Designing a minibinder for an Acinetobacter SH3 domain-containing protein

The target is an SH3 domain-containing protein from an unclassified Acinetobacter.

Target sequence: MKNLIGGLFAVLCLSALTAHANAQSCPALNAQASQRSAVYQPRLSFQVAGQKGFRTYFYTAPSEQCRQKNLFLIPKDSVTAYEEISIGNQAWISVMYVQNSGSTVEGWMKKKDFKQTGKAGF

Starting binder: DELEEAARRFVELLREELGASVEAFRARDYFVFEIEYEGRRFQFFLRLDGRGAIISYNGVLLEIPLLNPRYSAEKLYREFRDFAKITQ

The predicted pose of the binder on its target:
């Protein structure tokens, strides 16, 4: 009794396994963004817009794939923004959020989720 | 505003006495000072109620309690300078 080995091919398998696995890493995307961004001088103040229940997320780089799970702000939360970059019709701001303890959360966020509330400098 | 005036004087001391680069701004309940000195980046947080400050560098934190809420730019400056020496 012999197994029929489909000895027809190695040919097709090679292409399917080389899917685009080499998307740039979030640290690399962040470094590129920081080099190309427009710096705010002085720093700007922004506040999360929207109604109760809305959430806007932190990203480790200005790319959808870099969204941080469960790290978000809600309406009326204020941040200090350092810089801005536009990528593919989406504007991003690099921000710092200071917690009551003095601890900070930093990252990229979608500019459209905020309203500018003034200059943060003095 | 006496606190803001002290904050501005603190920035002057950092720039003039240490040659540091400083960006200063308000965020929530703090004046925030981002300080670059000798190739190191520090954050200094001064409470807007004047009750204390925090210096941060590479996850090392120094809390400065102002038990008798007397602050001065010179005290803030000495606290920063001494912290920068210890963490060198």
């Amino acid at each position: 009794m012999k197994n029929l080995i489909g000895g027809l091919f190695a040919v097709l398998c090679l292409s399917a396994l080389t899917a685009h696995a080499n998307a740039q890493s979030c640290p690399a995307l962040n470094a590129q963004a920081s080099q190309r961004s427009a710096v705010y001088q002085p720093r700007l103040s922004f506040q999360v817009a929207g109604q109760k229940g809305f959430r806007t997320y932190f990203y480790t780089a200005p790319s959808e794939q870099c969204r941080q799970k469960n790290l978000f702000l809600i309406p009326k939360d204020s941040v200090t923004a350092y810089e801005e970059i536009s990528i593919g019709n989406q504007a991003w701001i690099s921000v710092m959020y200071v917690q009551n303890s003095g601890s900070t959360v930093e990252g990229w966020m979608k500019k459209k989720d905020f309203k500018q509330t003034g200059k943060a400098g003095f | 505003d006496e606190l803001e005036e002290a904050a501005r004087r603190f920035v002057e001391l950092l720039r003039e006495e240490l040659g540091a680069s400083v960006e200063a701004f308000r965020a929530r309940d703090y004046f925030v000072f981002e300080i670059e000195y000798e190739g190191r980046r520090f954050q200094f947080f001064l409470r807007l109620d004047g009750r204390g400050a925090i210096i941060s560098y590479n996850g090392v934190l120094l809390e400065i309690p102002l038990l008798n809420p007397r602050y001065s730019a010179e005290k803030l400056y000495r606290e920063f300078r001494d912290f920068a020496k210890i963490t060198q």

Every structure and every effect on binding described here comes from computation rather than experiment.

1. We begin with A7L in the binder's first helix, which is predicted to diminish binding. A7 rests against target F122, and with leucine the complex can no longer be modelled reliably. There may be room here only for a small side chain.

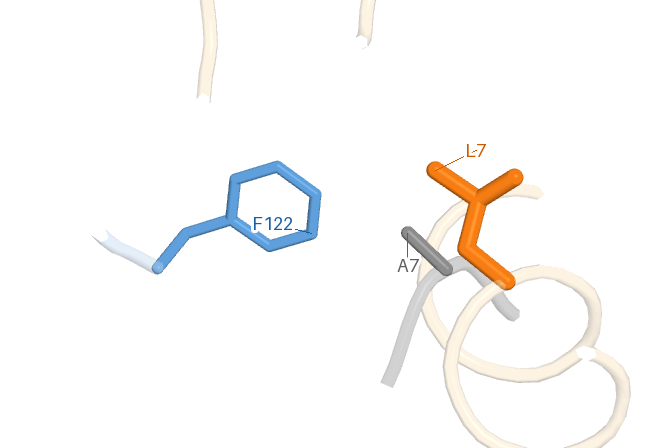
A7L beside target F122, with the old side chain in gray, the new one in orange and target residues in blue. Each close-up shows one of several predicted models, with close polar atoms joined by dashes; the text counts only contacts that most of the models share.

2. With F31M and F45R together, predicted affinity is lower. Binder F31 lies against target F122, and binder F45 covers target V98 and T104. The variant finds no dependable placement. Losing an aromatic partner or putting charge on a largely nonpolar patch could each be responsible.

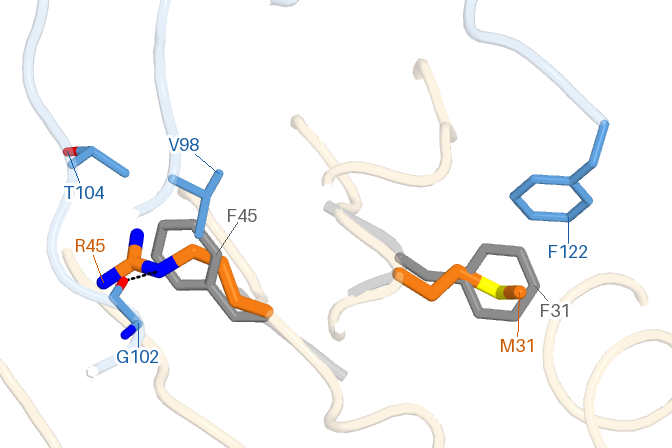
F45R and F31M with target V98, G102, T104 and F122.

3. The pair E23N and R28K is predicted to be harmless, though no improvement. Binder position 23 loses its hydrogen bond to target Q41. Lysine keeps the arginine's bonds to target N100 and the V98 backbone but gives up Y97, which suggests some tolerance for another long, positive side chain. The starting design remains our reference.

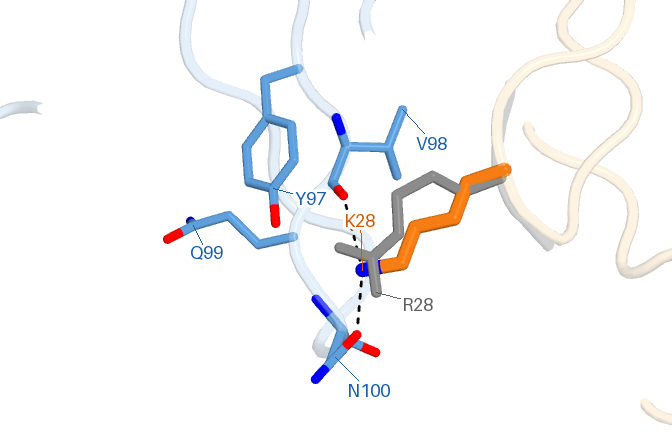
R28K with target Y97, V98, Q99 and N100.

4. E34T is expected to hurt. The binder's glutamate leans on target Y82 and hydrogen-bonds to it, whereas threonine leaves the binding mode uncertain. Its short, branched side chain may not reach the tyrosine.

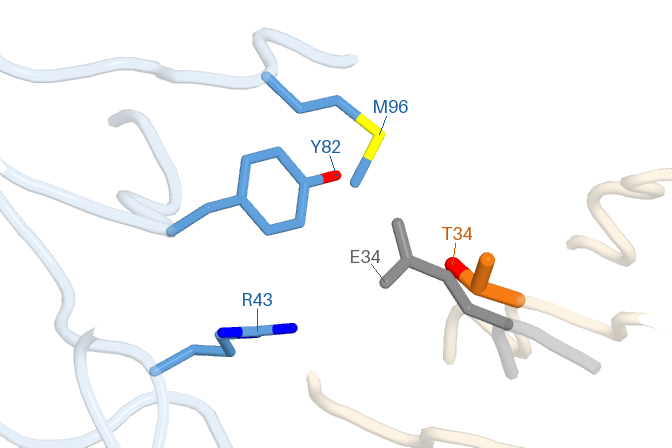
E34T with target R43, Y82 and M96.

5. The D29Y variant is expected to be a weaker binder. D29, in a binder loop, only grazes target N100, yet no reliable complex emerges with tyrosine. So faint a contact does not explain the result.

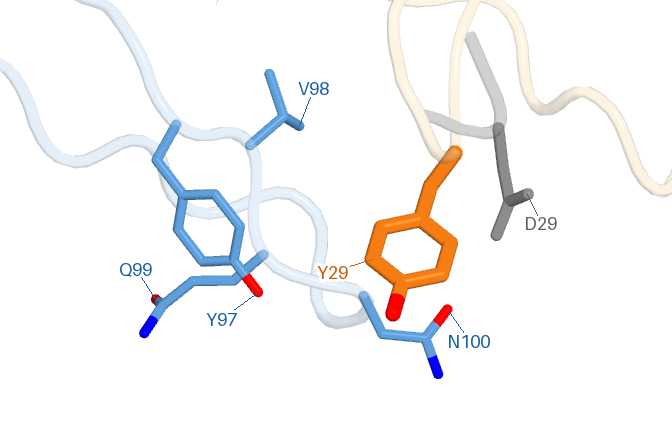
D29Y near target Y97, V98, Q99 and N100.

6. Combining E23H with R28D is predicted to be harmful. In the reference, binder E23 bonds to target Q41, and binder R28 to target Y97, V98 and N100. The variant has no convincing placement. A short, negative aspartate probably cannot replace arginine, although the histidine may share the blame.

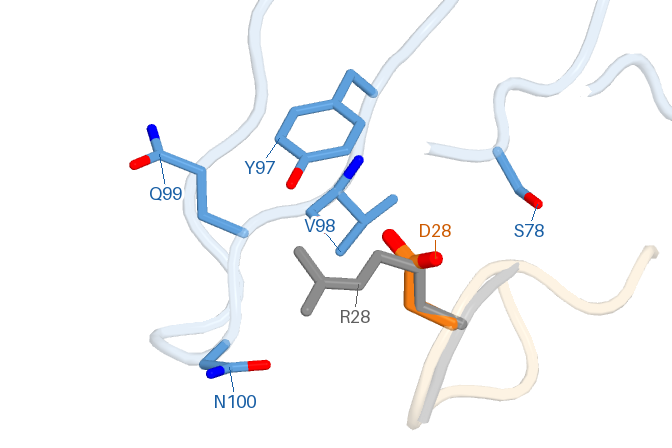
R28D, with the variant laid onto the earlier design's pose, near target S78, Y97, V98, Q99 and N100.

7. Y30W is predicted to boost binding. Like tyrosine, tryptophan on the binder's second strand lies over target V98 and G102, while its hydrogen bond goes to the backbone of Q99 instead of N100. The larger ring may cover this surface better. This variant becomes the reference.

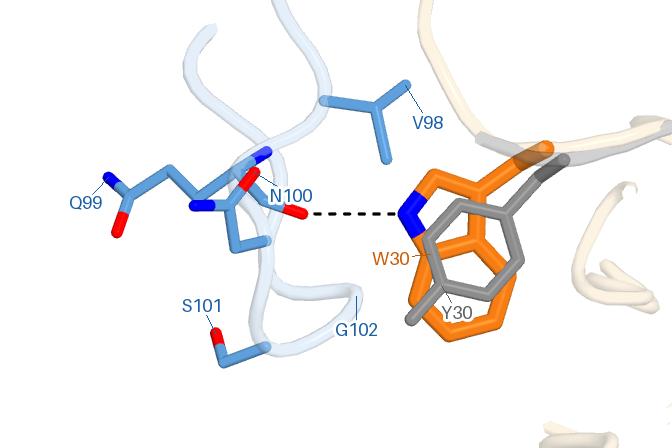
Y30W with target V98, Q99, N100, S101 and G102.

8. With E23D, predicted affinity is far higher. In the current reference, the glutamate on the binder's first strand merely brushes target R43; aspartate forms a salt bridge with it. The charge is unchanged, so the shorter side chain apparently positions it better. Binder E34 also ends up near the like-charged target E106. We keep E23D.

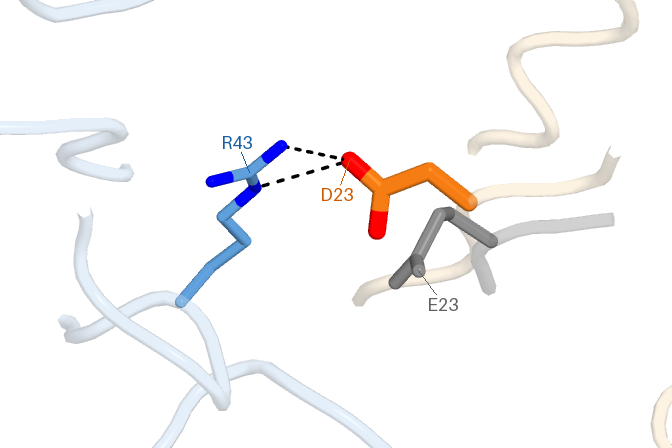
E23D with target R43.

9. A24P with L61R is expected to help. The binder's proline preserves alanine's contact with target F122 and adds a hydrogen bond between their backbones. Binder L61 has no lasting partner, but arginine reaches the backbone of target S101. Either change could supply the gain, and both go forward.

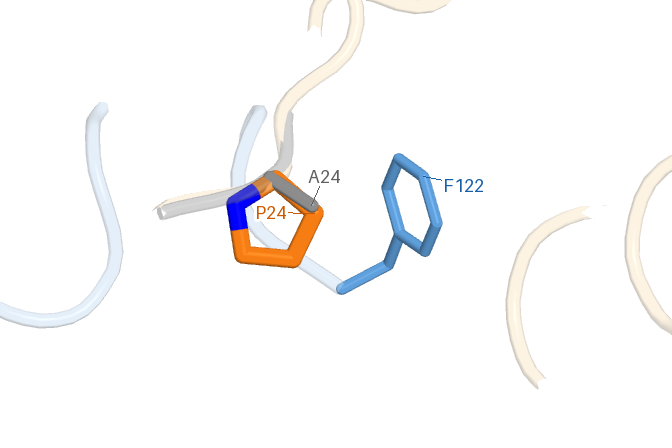
A24P with target F122.

10. F25M plus D29I is predicted to diminish binding. Binder F25 nestles among target R43, T80, Y82, M96 and A120, and methionine retains only R43 and A120. Isoleucine settles against target N100, while binder R26 and R28 lose hydrogen bonds to target T80 and Y97. The ring looks important, though this pair cannot prove it.

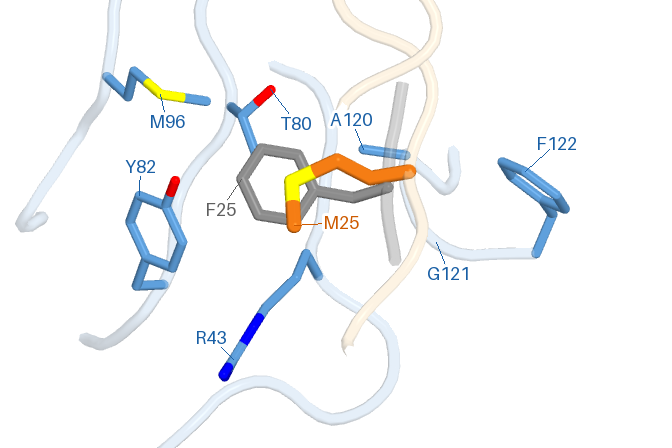
F25M with target R43, T80, Y82, M96, A120, G121 and F122.

11. Q43Y and F45Q, on the binder's third strand, are together expected to hurt. Tyrosine keeps the hydrogen bond to target E106 and adds contact with M96. Glutamine trades the phenylalanine's contact with target T104 for a bond to the G102 backbone. Lost nonpolar cover may outweigh these additions, but the changes are not separated.

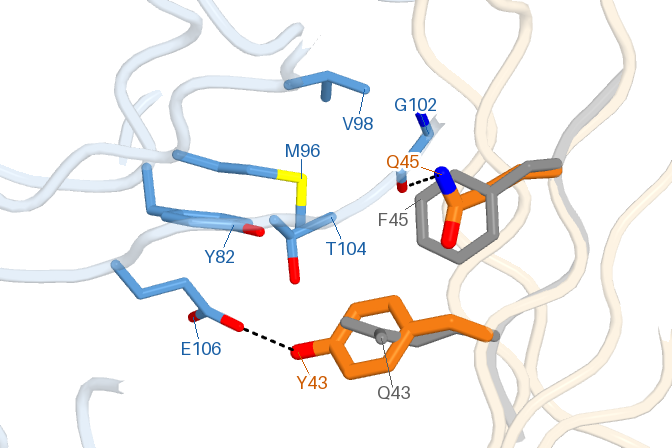
F45Q and Q43Y with target Y82, M96, V98, G102, T104 and E106.

12. The variant with R28W and R61V is expected to be a much weaker binder. R28 in the reference binder engages target S78, Y97, V98 and N100, and binder R61 bonds to target S101. Without them, no trustworthy complex appears, plausibly because neither replacement can reproduce arginine's far-reaching hydrogen bonds.

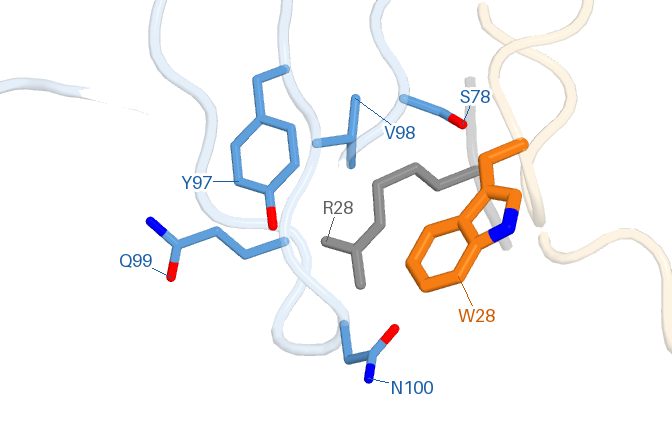
R28W with target S78, Y97, V98, Q99 and N100.

13. F45L with I54V is predicted to be helpful. Where the binder's phenylalanine now meets only target T104, leucine touches V98, G102 and T104, suggesting a better nonpolar fit. Binder position 54 stays marginal, near target S101. Binder Q43 gains a hydrogen bond to target T104, while binder P24 and W30 lose theirs to the target backbone. Both changes join the reference.

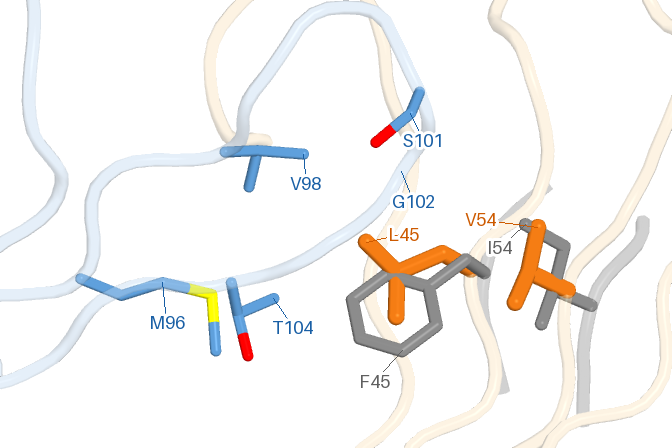
F45L and I54V with target M96, V98, S101, G102 and T104.

14. Predicted affinity is lower with D23N and R28P. Neutral asparagine gives up the salt bridge to target R43. Proline touches only target S78, losing the arginine's hydrogen bonds, and binder R26 loses its backbone bond to target T80. Either change could account for the decline.

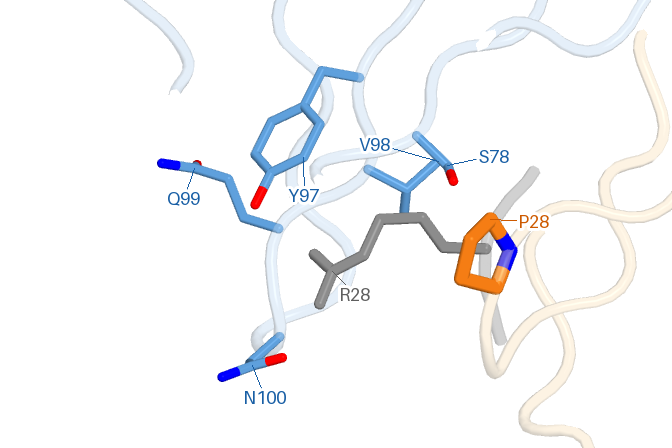
R28P with target S78, Y97, V98, Q99 and N100.

15. F10L and E34N together are predicted to boost binding. Binder position 10 makes no persistent target contact with either side chain. Asparagine at 34 keeps the hydrogen bond to target Y82 and removes a negative charge near target E106. Relieved repulsion is a plausible cause, though an internal effect of F10L remains possible. Both are carried forward.

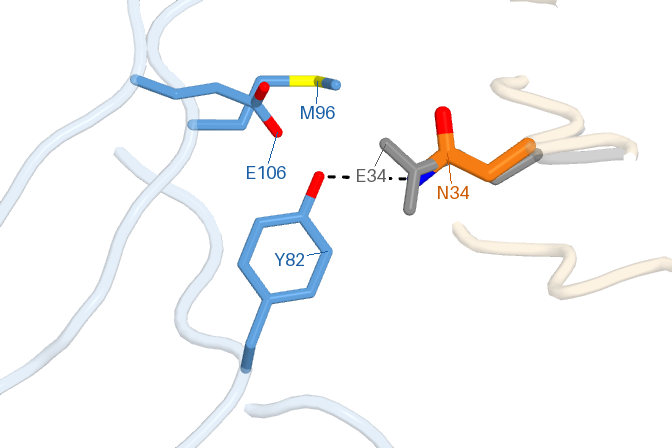
E34N with target Y82, M96 and E106.

16. R26P with A27I is predicted to be very harmful. Binder R26 hydrogen-bonds through its backbone to target T80 and A120, and also engages G121 and F122. Proline, which has no backbone NH, retains only a contact with A120. Isoleucine touches target V79, T80 and V98 more closely than alanine does, but this apparently cannot offset the disrupted strand pairing.

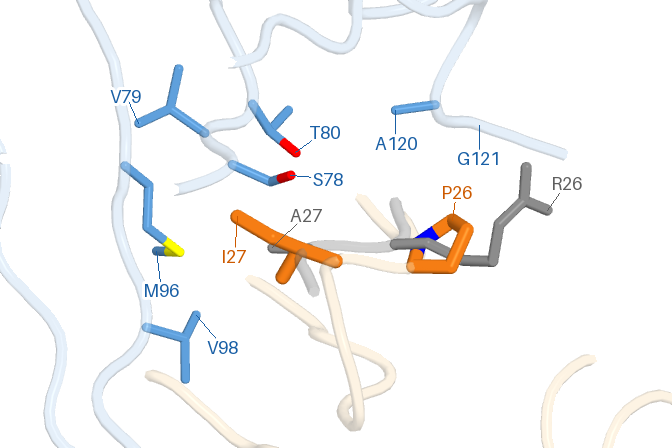
R26P and A27I with target S78, V79, T80, M96, V98, A120 and G121.

The best design overall is variant 15, carrying F10L, E23D, A24P, Y30W, E34N, F45L, I54V and L61R. Its interface is modelled with confidence, and its predicted affinity is far higher than that of the starting design.

Final binder: DELEEAARRLVELLREELGASVDPFRARDWFVFNIEYEGRRFQFLLRLDGRGAVISYNGVRLEIPLLNPRYSAEKLYREFRDFAKITQ

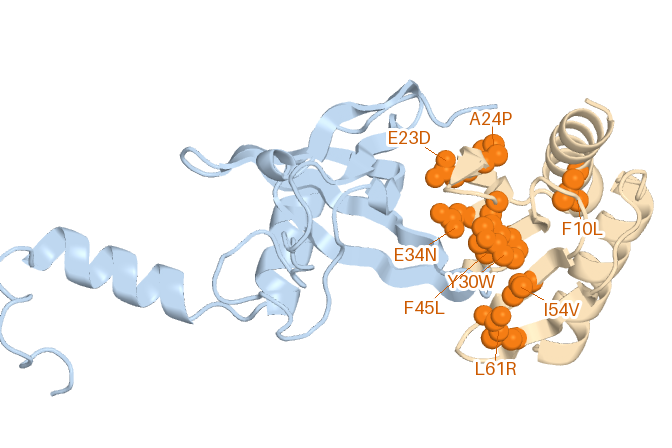
The final complex, with the target in pale blue, the binder in pale orange and side chains that differ from the start as orange spheres.

So what does this target want? Along the binder's first strand, the predictions favor aspartate at 23 facing target R43, phenylalanine at 25 among target T80, Y82 and M96, and a backbone at 26 free to hydrogen-bond with target T80 and A120. Target F122 is surrounded by binder A7, R8, P24, F31 and F33, with a small side chain preferred at 7.

Around target Y97 to T104, the predictions favor a long, positive side chain at binder position 28, tryptophan at 30, leucine at 45 and arginine at 61. Binder position 34 seems best served by a neutral residue that can bond to target Y82 without repelling E106.

They argue against leucine at binder position 7, tyrosine at 29 and threonine at 34. With less certainty, because these changes come in pairs, they also disfavor proline at 26, losing the ring at 25, aspartate, tryptophan or proline at 28, and polar side chains at 45.